The starting design is a nanobody that lies against a largely helical, hydrophobic surface of its target, a TIGR03085 family protein from Bowdeniella. All structures here are predictions, and every effect on binding is calculated rather than measured.

Starting nanobody: EVQLVESGGGLVQPGGSLRLSCAASGGTFSLYIMGWFRQAPGKEREFVAAIFVGEGVTAYADSVKGRFTISADNSKNTAYLQMNSLKPEDTAVYYCAKIDLLWNVDWGQGTLVTVSS

Target: MSLAQRERHSLIDLLGSVGPDAPTLCEGWTTADLAAHLFVRENRPRALPGMSGGRFRDVAEREMAQAFDELGYEGILARLAGGPPALMQVADAAMNTIEYFVHHEDVRRAGVVDSEEYVRPLSEADRVELARRLGLMAAAVPAPDAFPTYLHATDLPEPLTWKLRGATGPVARRVVGPVGEVTLWLLGRYDHARVSDDLRALP

Here is the predicted structure of the unmutated complex.
């Protein structure tokens, strides 16, 4: 099984265990909202930006409500367990490793405060695969602010550093930590990612 | 902004072939998913084929498997859809799409394919 498949399975199991009304790190979303989001993204191509005639957010919200009406929470989880449809199989290779990893943490870490234990261990093979996917994402993503930004993963067989696109200047942001935490930081989970994040003068 | 330019549409007899092209400008082509979608009159736009350019992973709608082939040429920033054994049911406006790793989608203006005897 791929890392994406294992993270999908683990997230679905967790969603089943905690039920539809638990919090997530995605502001304003319960576990029900998160599950519906994943389902619609994979199974309702009408929700792709520009696919339908309306704004994509309004279309996505309508498709999520329809999914709940048709399937319910448990039905949505069952459909997610079946894996991605054809278009999303291409996206699964490209994006779902990170998407399911990050959303698995969004559920795991919600409501947990001041616990070093919520950084779960990953095997070396999984850290390497996550690093490969993080590298692709980093090449596509601009720095979030005016500082050139460098990501440095500390828990790989060889140290890896990635530079985000765009910003230049004499002072750089360095984001340093385990590859999973750097991934969470890149995807905006700043308060929950266990990284060091500081500014340093470049040589 | 990325611009997508489709070409290669036209009129063709049933059983014939066409090759659609989609040239993308801007960005790093190998990081994109390039896709083809189609819209027949009175119908919703539907998925046809996609490729993750950097890794060559492909997927097809069931209705076109074995007849259509998607490919990409990274040196030309161009995706292609080879359409063989065309049927009247394949008549549609074909749209190229570029999907980035953050789920942003850019659409082409479309190229008409008509399959008619």
């Amino acid at each position: 099984m791929s890392l994406a498949q294992r993270e999908r399975h683990s997230l679905i199991d967790l969603l089943g265990s905690v039920g539809p009304d638990a919090p997530t790190l995605c502001e304003g979303w319960t576990t029900a909202d998160l599950a519906a989001h994943l389902f619609v993204r994979e199974n309702r191509p009408r929700a792709l930006p520009g696919m339908s005639g309306g704004r994509f957010r309004d279309v996505a919200e309508r498709e999520m409500a329809q999914a709940f009406d048709e399937l319910g929470y448990e039905g949505i989880l069952a459909r997610l367990a079946g894996g991605p449809p054809a278009l999303m199989q291409v996206a699964d290779a490209a994006m779902n490793t990170i998407e399911y990893f990050v959303h698995h943490e969004d559920v795991r870490r919600a409501g947990v405060v001041d616990s070093e234990e919520y950084v779960r261990p990953l095997s070396e093979a999984d850290r390497v695969e996550l690093a490969r996917r993080l590298g692709l994402m980093a090449a596509a993503v601009p720095a979030p602010d005016a500082f050139p930004t460098y990501l440095h993963a500390t828990d790989l067989p060889e140290p890896l550093t990635w530079k985000l696109r765009g910003a230049t200047g004499p002072v750089a942001r360095r984001v340093v930590g385990p590859v999973g935490e750097v991934t969470l930081w890149l995807l905006g989970r700043y308060d929950h990612a266990r990284v060091s994040d500081d500014l340093r003068a470049l040589p | 902004e990325v611009q997508l330019v489709e070409s290669g549409g036209g009129l063709v007899q049933p059983g014939g072939s066409l090759r659609l092209s989609c040239a993308a400008s801007g960005g790093t082509f190998s990081l994109y998913i390039m896709g083809w979608f189609r819209q027949a009159p009175g119908k919703e736009r539907e998925f046809v084929a996609a490729i993750f350019v950097g890794e060559g992973v492909t997927a097809y709608a069931d209705s076109v498997k074995g007849r259509f082939t998607i490919s990409a040429d990274n040196s030309k920033n161009t995706a292609y859809l080879q359409m063989n054994s065309l049927k009247p049911e394949d008549t549609a406006v074909y749209y190229c799409a570029k999907i980035d790793l953050l789920w942003n989608v850019d659409w082409g203006q479309g190229t008409l394919v008509t399959v008619s005897s």

Residues are numbered sequentially along each chain, not by an antibody scheme. The binder's CDR3 loop sets Leu101, Leu102 and Trp103 among target Met88, Met95 and Met137. Ile33 of CDR1 and Phe52 of CDR2 cover target Val90, Ala91 and Ala94, while binder Glu55 forms salt bridges with target Arg132 and Arg133. The framework joins in, with Phe37 and Trp107 against the target loop from Leu48 to Met51.

Each mutant is made from the parent, the best design so far, and replaces it only by outperforming it.

## Position 50

What does A50V do at the start of CDR2?

Result: The modelled interaction gets weaker. Ala50 grazes target Leu87 and Val90, whereas Val50 brushes target Pro45 in a different pose. The original arrangement may lack room for a branched side chain.

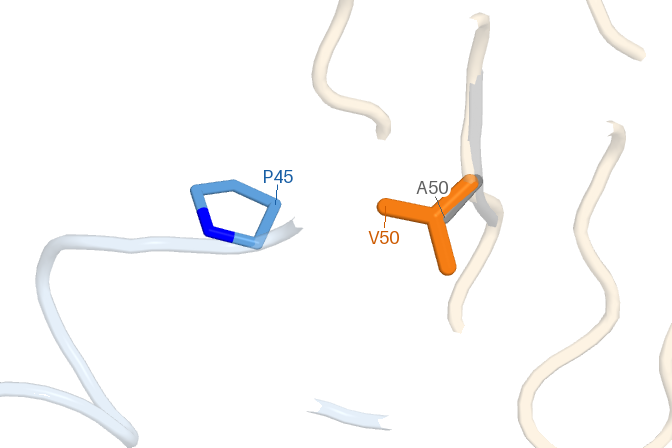
A50V near target Pro45, with the old binder laid onto the new pose (old side chain gray, new orange, target blue). Only one of the repeated predictions is pictured each time, with dashes for its possible hydrogen bonds; a bond that most other predictions lack is treated as absent in the text.

## Position 33

How does I33M fare in CDR1?

Result: It weakens the modelled interaction. Methionine keeps target Val90 but trades Ala91 for Leu87, and binder Val105 loses target Pro49. The stiffer isoleucine may fit this helix better.

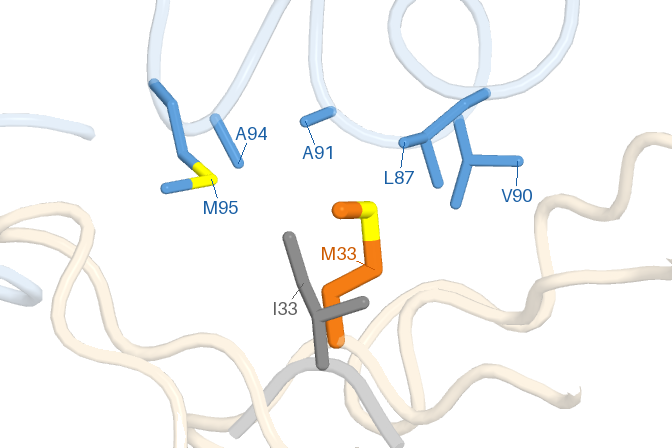
I33M with target Leu87, Val90 and Ala91.

## Position 105

What happens when V105T puts a hydroxyl into CDR3?

Result: The modelled interaction holds about steady, so the parent stays. Threonine, close to valine in shape, rests on the same target residue, Pro49.

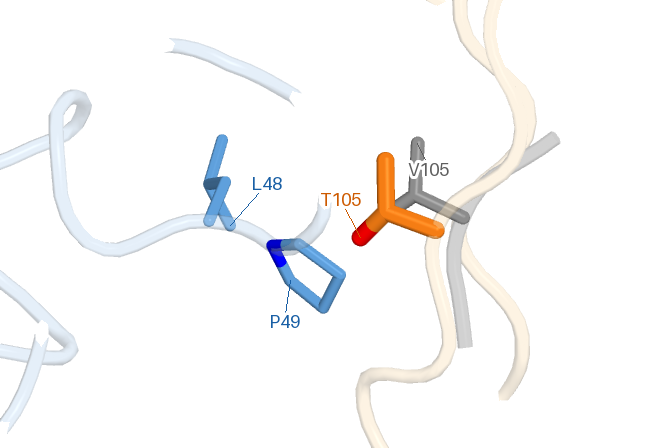
V105T with target Leu48 and Pro49.

## Position 58

And the reverse exchange, T58V, in CDR2?

Result: Predicted binding is about the same. Both side chains only skim target Val90, so a more hydrophobic one probably has little to bury.

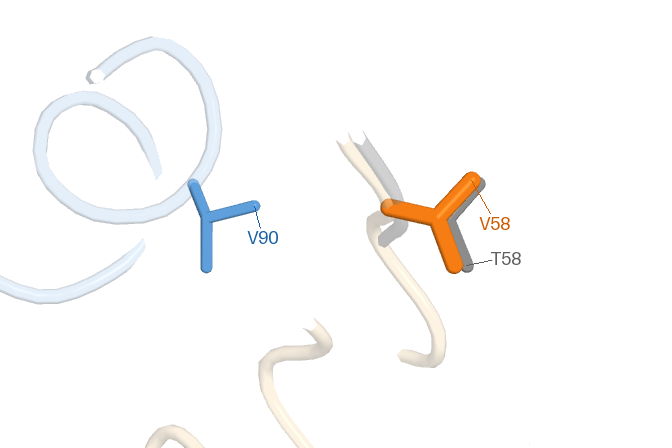
T58V beside target Val90.

## Position 101

What does L101Y do in CDR3?

Result: The modelled interaction gets much weaker. Leu101 nestles against target Met95, Leu136 and Met137, but the mutant cannot be placed reliably. Tyrosine may be too bulky for that patch.

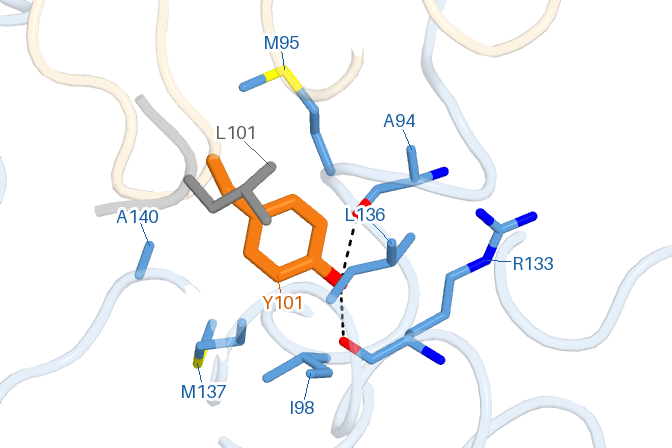
L101Y with target Met95, Leu136 and Met137.

## Position 31

How does a ring fare in CDR1, through L31F?

Result: The modelled interaction is essentially unchanged. Phenylalanine leaves target Ala139 and Ala140 for Leu136, apparently an even trade of hydrophobic contacts.

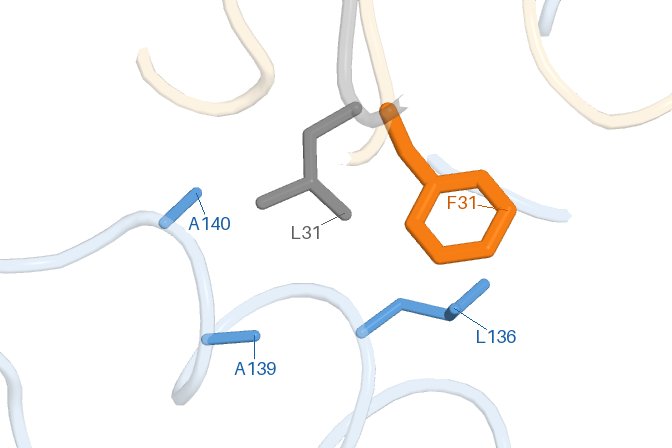
L31F with target Leu136, Ala139 and Ala140.

## Position 57

What follows when V57G removes a CDR2 side chain?

Result: The modelled interaction gets stronger, and this mutant becomes the parent. Valine's contact with target Ala93 goes, and glycine merely grazes target Val90. Binder Leu31 and Leu101 shed some contacts, but Thr28 in CDR1 now hydrogen-bonds to the backbone of target Ala140 and meets target Arg165. Glycine may let the loops settle differently.

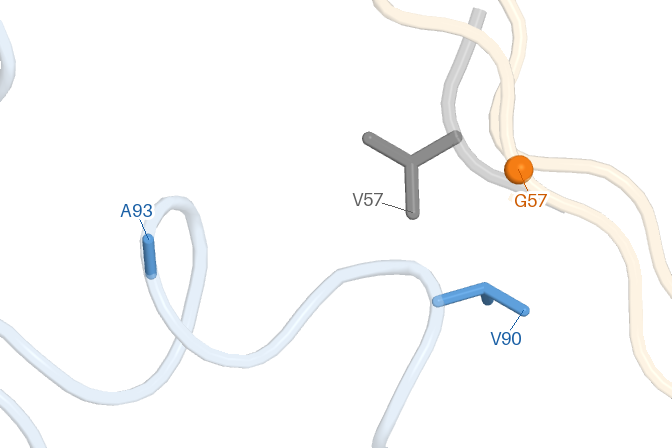
V57G with target Val90 and Ala93.

## Position 102

What is the effect of L102T in CDR3?

Result: A much weaker modelled interaction. Leucine leans on target Met137, while threonine finds no stable partner, and binder Thr28 loses its hydrogen bond. The shorter, more polar side chain seems a poor match for methionine.

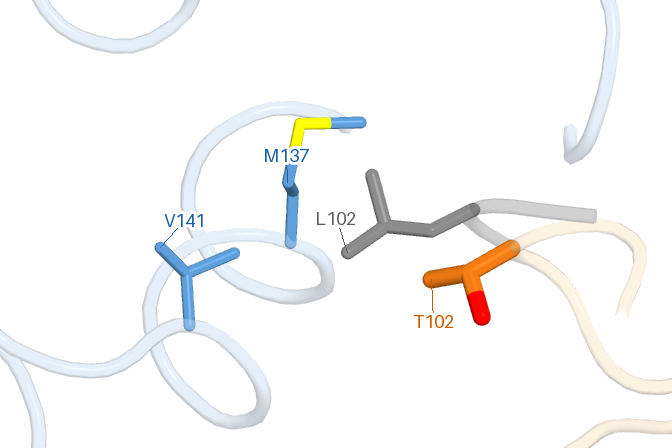
L102T with target Met137 and Val141.

## Positions 31 and 58

What do L31V in CDR1 and T58N in CDR2 do together?

Result: The pair strengthens the modelled interaction, and both are carried forward. Val31 eases away from target Leu136, which binder Leu101 regains, and Asn58 stays marginal beside target Val90. Some framework contacts disappear. The contacts do not clearly explain the gain, and neither mutation can be credited alone.

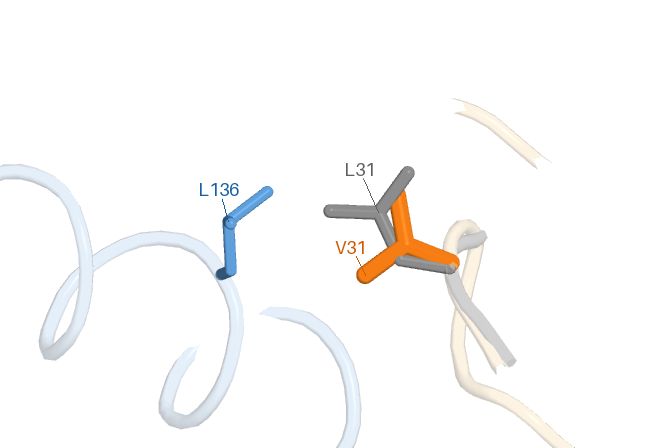
L31V beside target Leu136.

## Position 102 again

How does L102T behave in this new parent?

Result: Again the modelled interaction gets much weaker. Threonine only brushes target Ser52 and Met137, and the hydrogen bond from binder Thr28 is lost once more. Leu102 may help hold CDR1 in position.

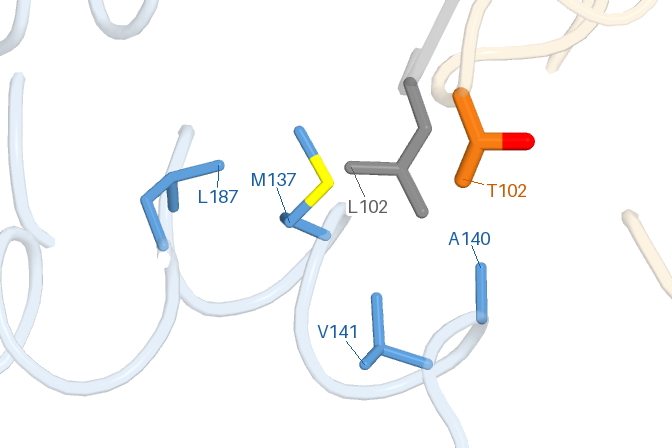
L102T with target Met137, Ala140 and Val141.

## Positions 33 and 57

What if I33R and G57E add charges to CDR1 and CDR2?

Result: Predicted binding weakens sharply, leaving no trustworthy pose. Burying arginine where Ile33 meets target Val90 and Ala91 could be costly, but so could giving up Gly57, and this mutant cannot separate the two.

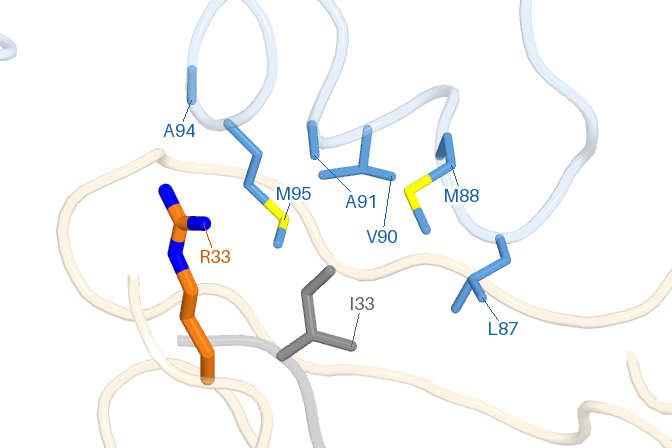
I33R with target Met88, Val90 and Ala91.

## Position 100

What comes of removing a CDR3 charge with D100S?

Result: The modelled interaction is far weaker, and the binder's placement becomes uncertain. Asp100 hardly reaches target Met95, so its contacts do not explain this. It may instead support the loop's shape.

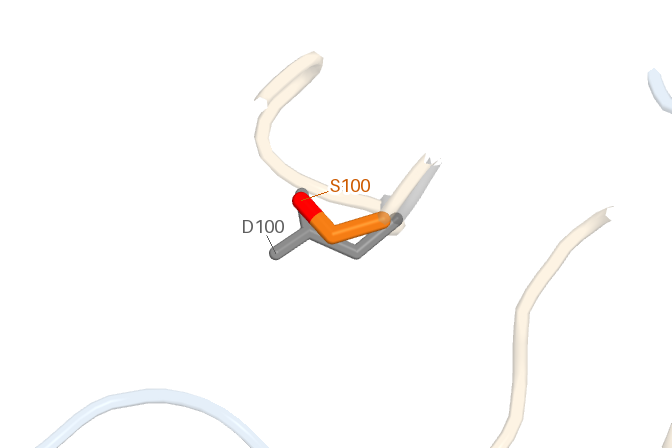
D100S, with no target residue close enough to draw.

## Position 52

How does F52L fare in CDR2?

Result: The modelled interaction gets stronger, giving a new parent. Leucine covers target Val90, Ala91 and Ala94, just as phenylalanine does. Binder Ile33 and Leu101 lose some contact, but framework Phe37 and Arg45 gain target Met51, and binder Val31 gains target Leu136. The smaller side chain may let the whole binder seat better.

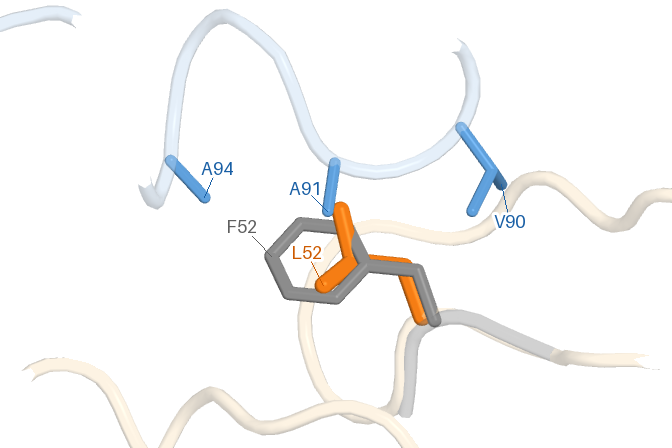
F52L with target Val90, Ala91 and Ala94.

## Position 101 again

What does L101Y do with Leu52 in place?

Result: It makes the modelled interaction weaker. Tyrosine hydrogen-bonds to the backbone of target Ala94 and reaches target Leu136 and Met137, but gives up Met95. The framework loses contacts with target Met51 and its salt bridge to target Arg46, which may outweigh the local gains.

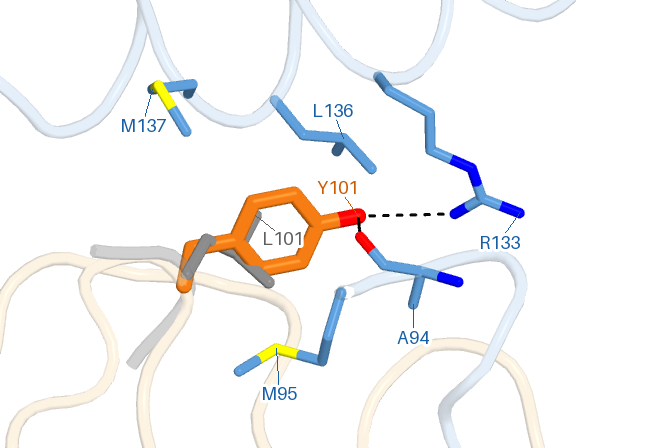
L101Y with target Ala94, Met95, Leu136 and Met137.

## Lysine at 52

What happens when L52K brings a positive charge to CDR2?

Result: The modelled interaction gets much weaker. Lysine leaves target Val90, Ala91 and Ala94 for Asp92, and binder Thr28 comes away from target Ala140. The nonpolar patch probably disfavors a charge.

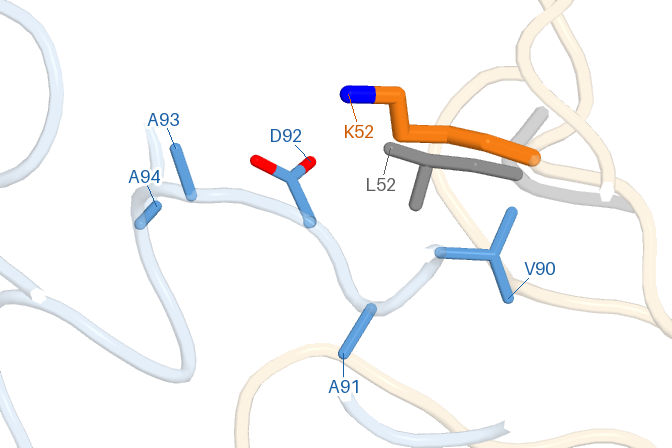
L52K with target Val90, Ala91, Asp92 and Ala94.

## Tryptophan at 52

And L52W, with its double ring?

Result: Predicted binding is far weaker. Tryptophan shifts from target Val90 toward Met95, and the contacts gained with Leu52 vanish. Since leucine also beats phenylalanine, size appears to be limiting here.

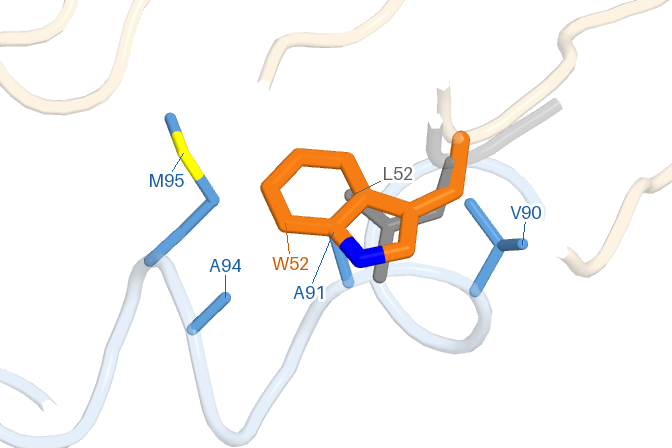
L52W with target Val90, Ala91, Ala94 and Met95.

## Phenylalanine at 101

What about L101F, a ring without tyrosine's hydroxyl?

Result: The modelled interaction weakens. Phenylalanine keeps target Ala94 and Met95 and adds Arg133, Leu136 and Met137, so the contacts alone do not explain the loss. Together with the tyrosine mutants, this suggests that the ring itself fits poorly.

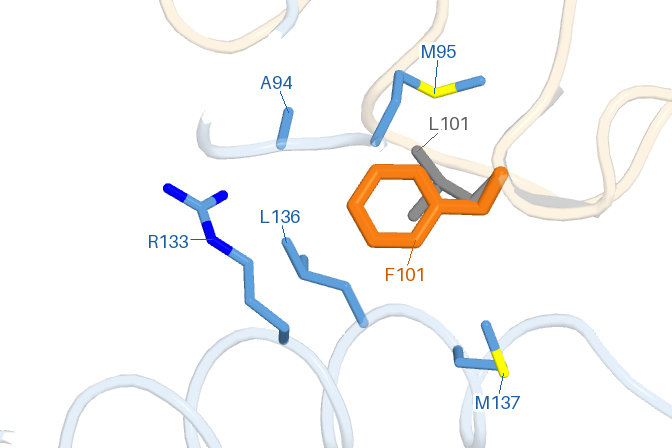
L101F with target Ala94, Met95, Arg133, Leu136 and Met137.

## What the target wants

The best design carries L31V, F52L, V57G and T58N, and its modelled interaction is much stronger than the starting design's, with a confidently predicted interface.

Final nanobody: EVQLVESGGGLVQPGGSLRLSCAASGGTFSVYIMGWFRQAPGKEREFVAAILVGEGGNAYADSVKGRFTISADNSKNTAYLQMNSLKPEDTAVYYCAKIDLLWNVDWGQGTLVTVSS

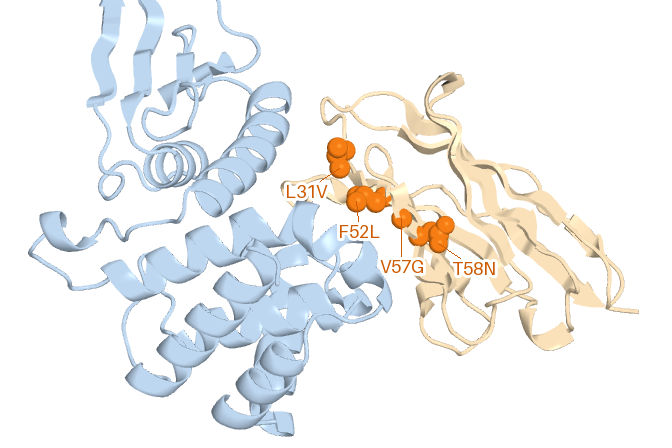
The final complex, with the target pale blue, the binder pale orange and the mutated side chains as orange spheres.

The predictions favor medium-sized aliphatic side chains at the center: binder Ile33 and Leu52 on the target helix around Ala91, binder Leu101 on target Ala94 and Met95, and binder Leu102 on target Met137 and Val141. They also favor glycine at binder position 57 and aspartate at 100, perhaps for loop shape. Positions 31, 58 and 105 are more tolerant.

Around this center, the binder's aromatic Phe37, Phe47, Trp103 and Trp107 cover target leucines and methionines, its Glu44 and Glu55 pair with target arginines, and its Thr28 hydrogen-bonds to the target backbone. These were never mutated, so their importance is inferred from contacts alone.

The predictions argue against rings at binder positions 52 and 101, lysine at 52, threonine at 102, valine at 50 and methionine at 33. On this surface they prefer a compact hydrophobic fit to a larger side chain that touches more.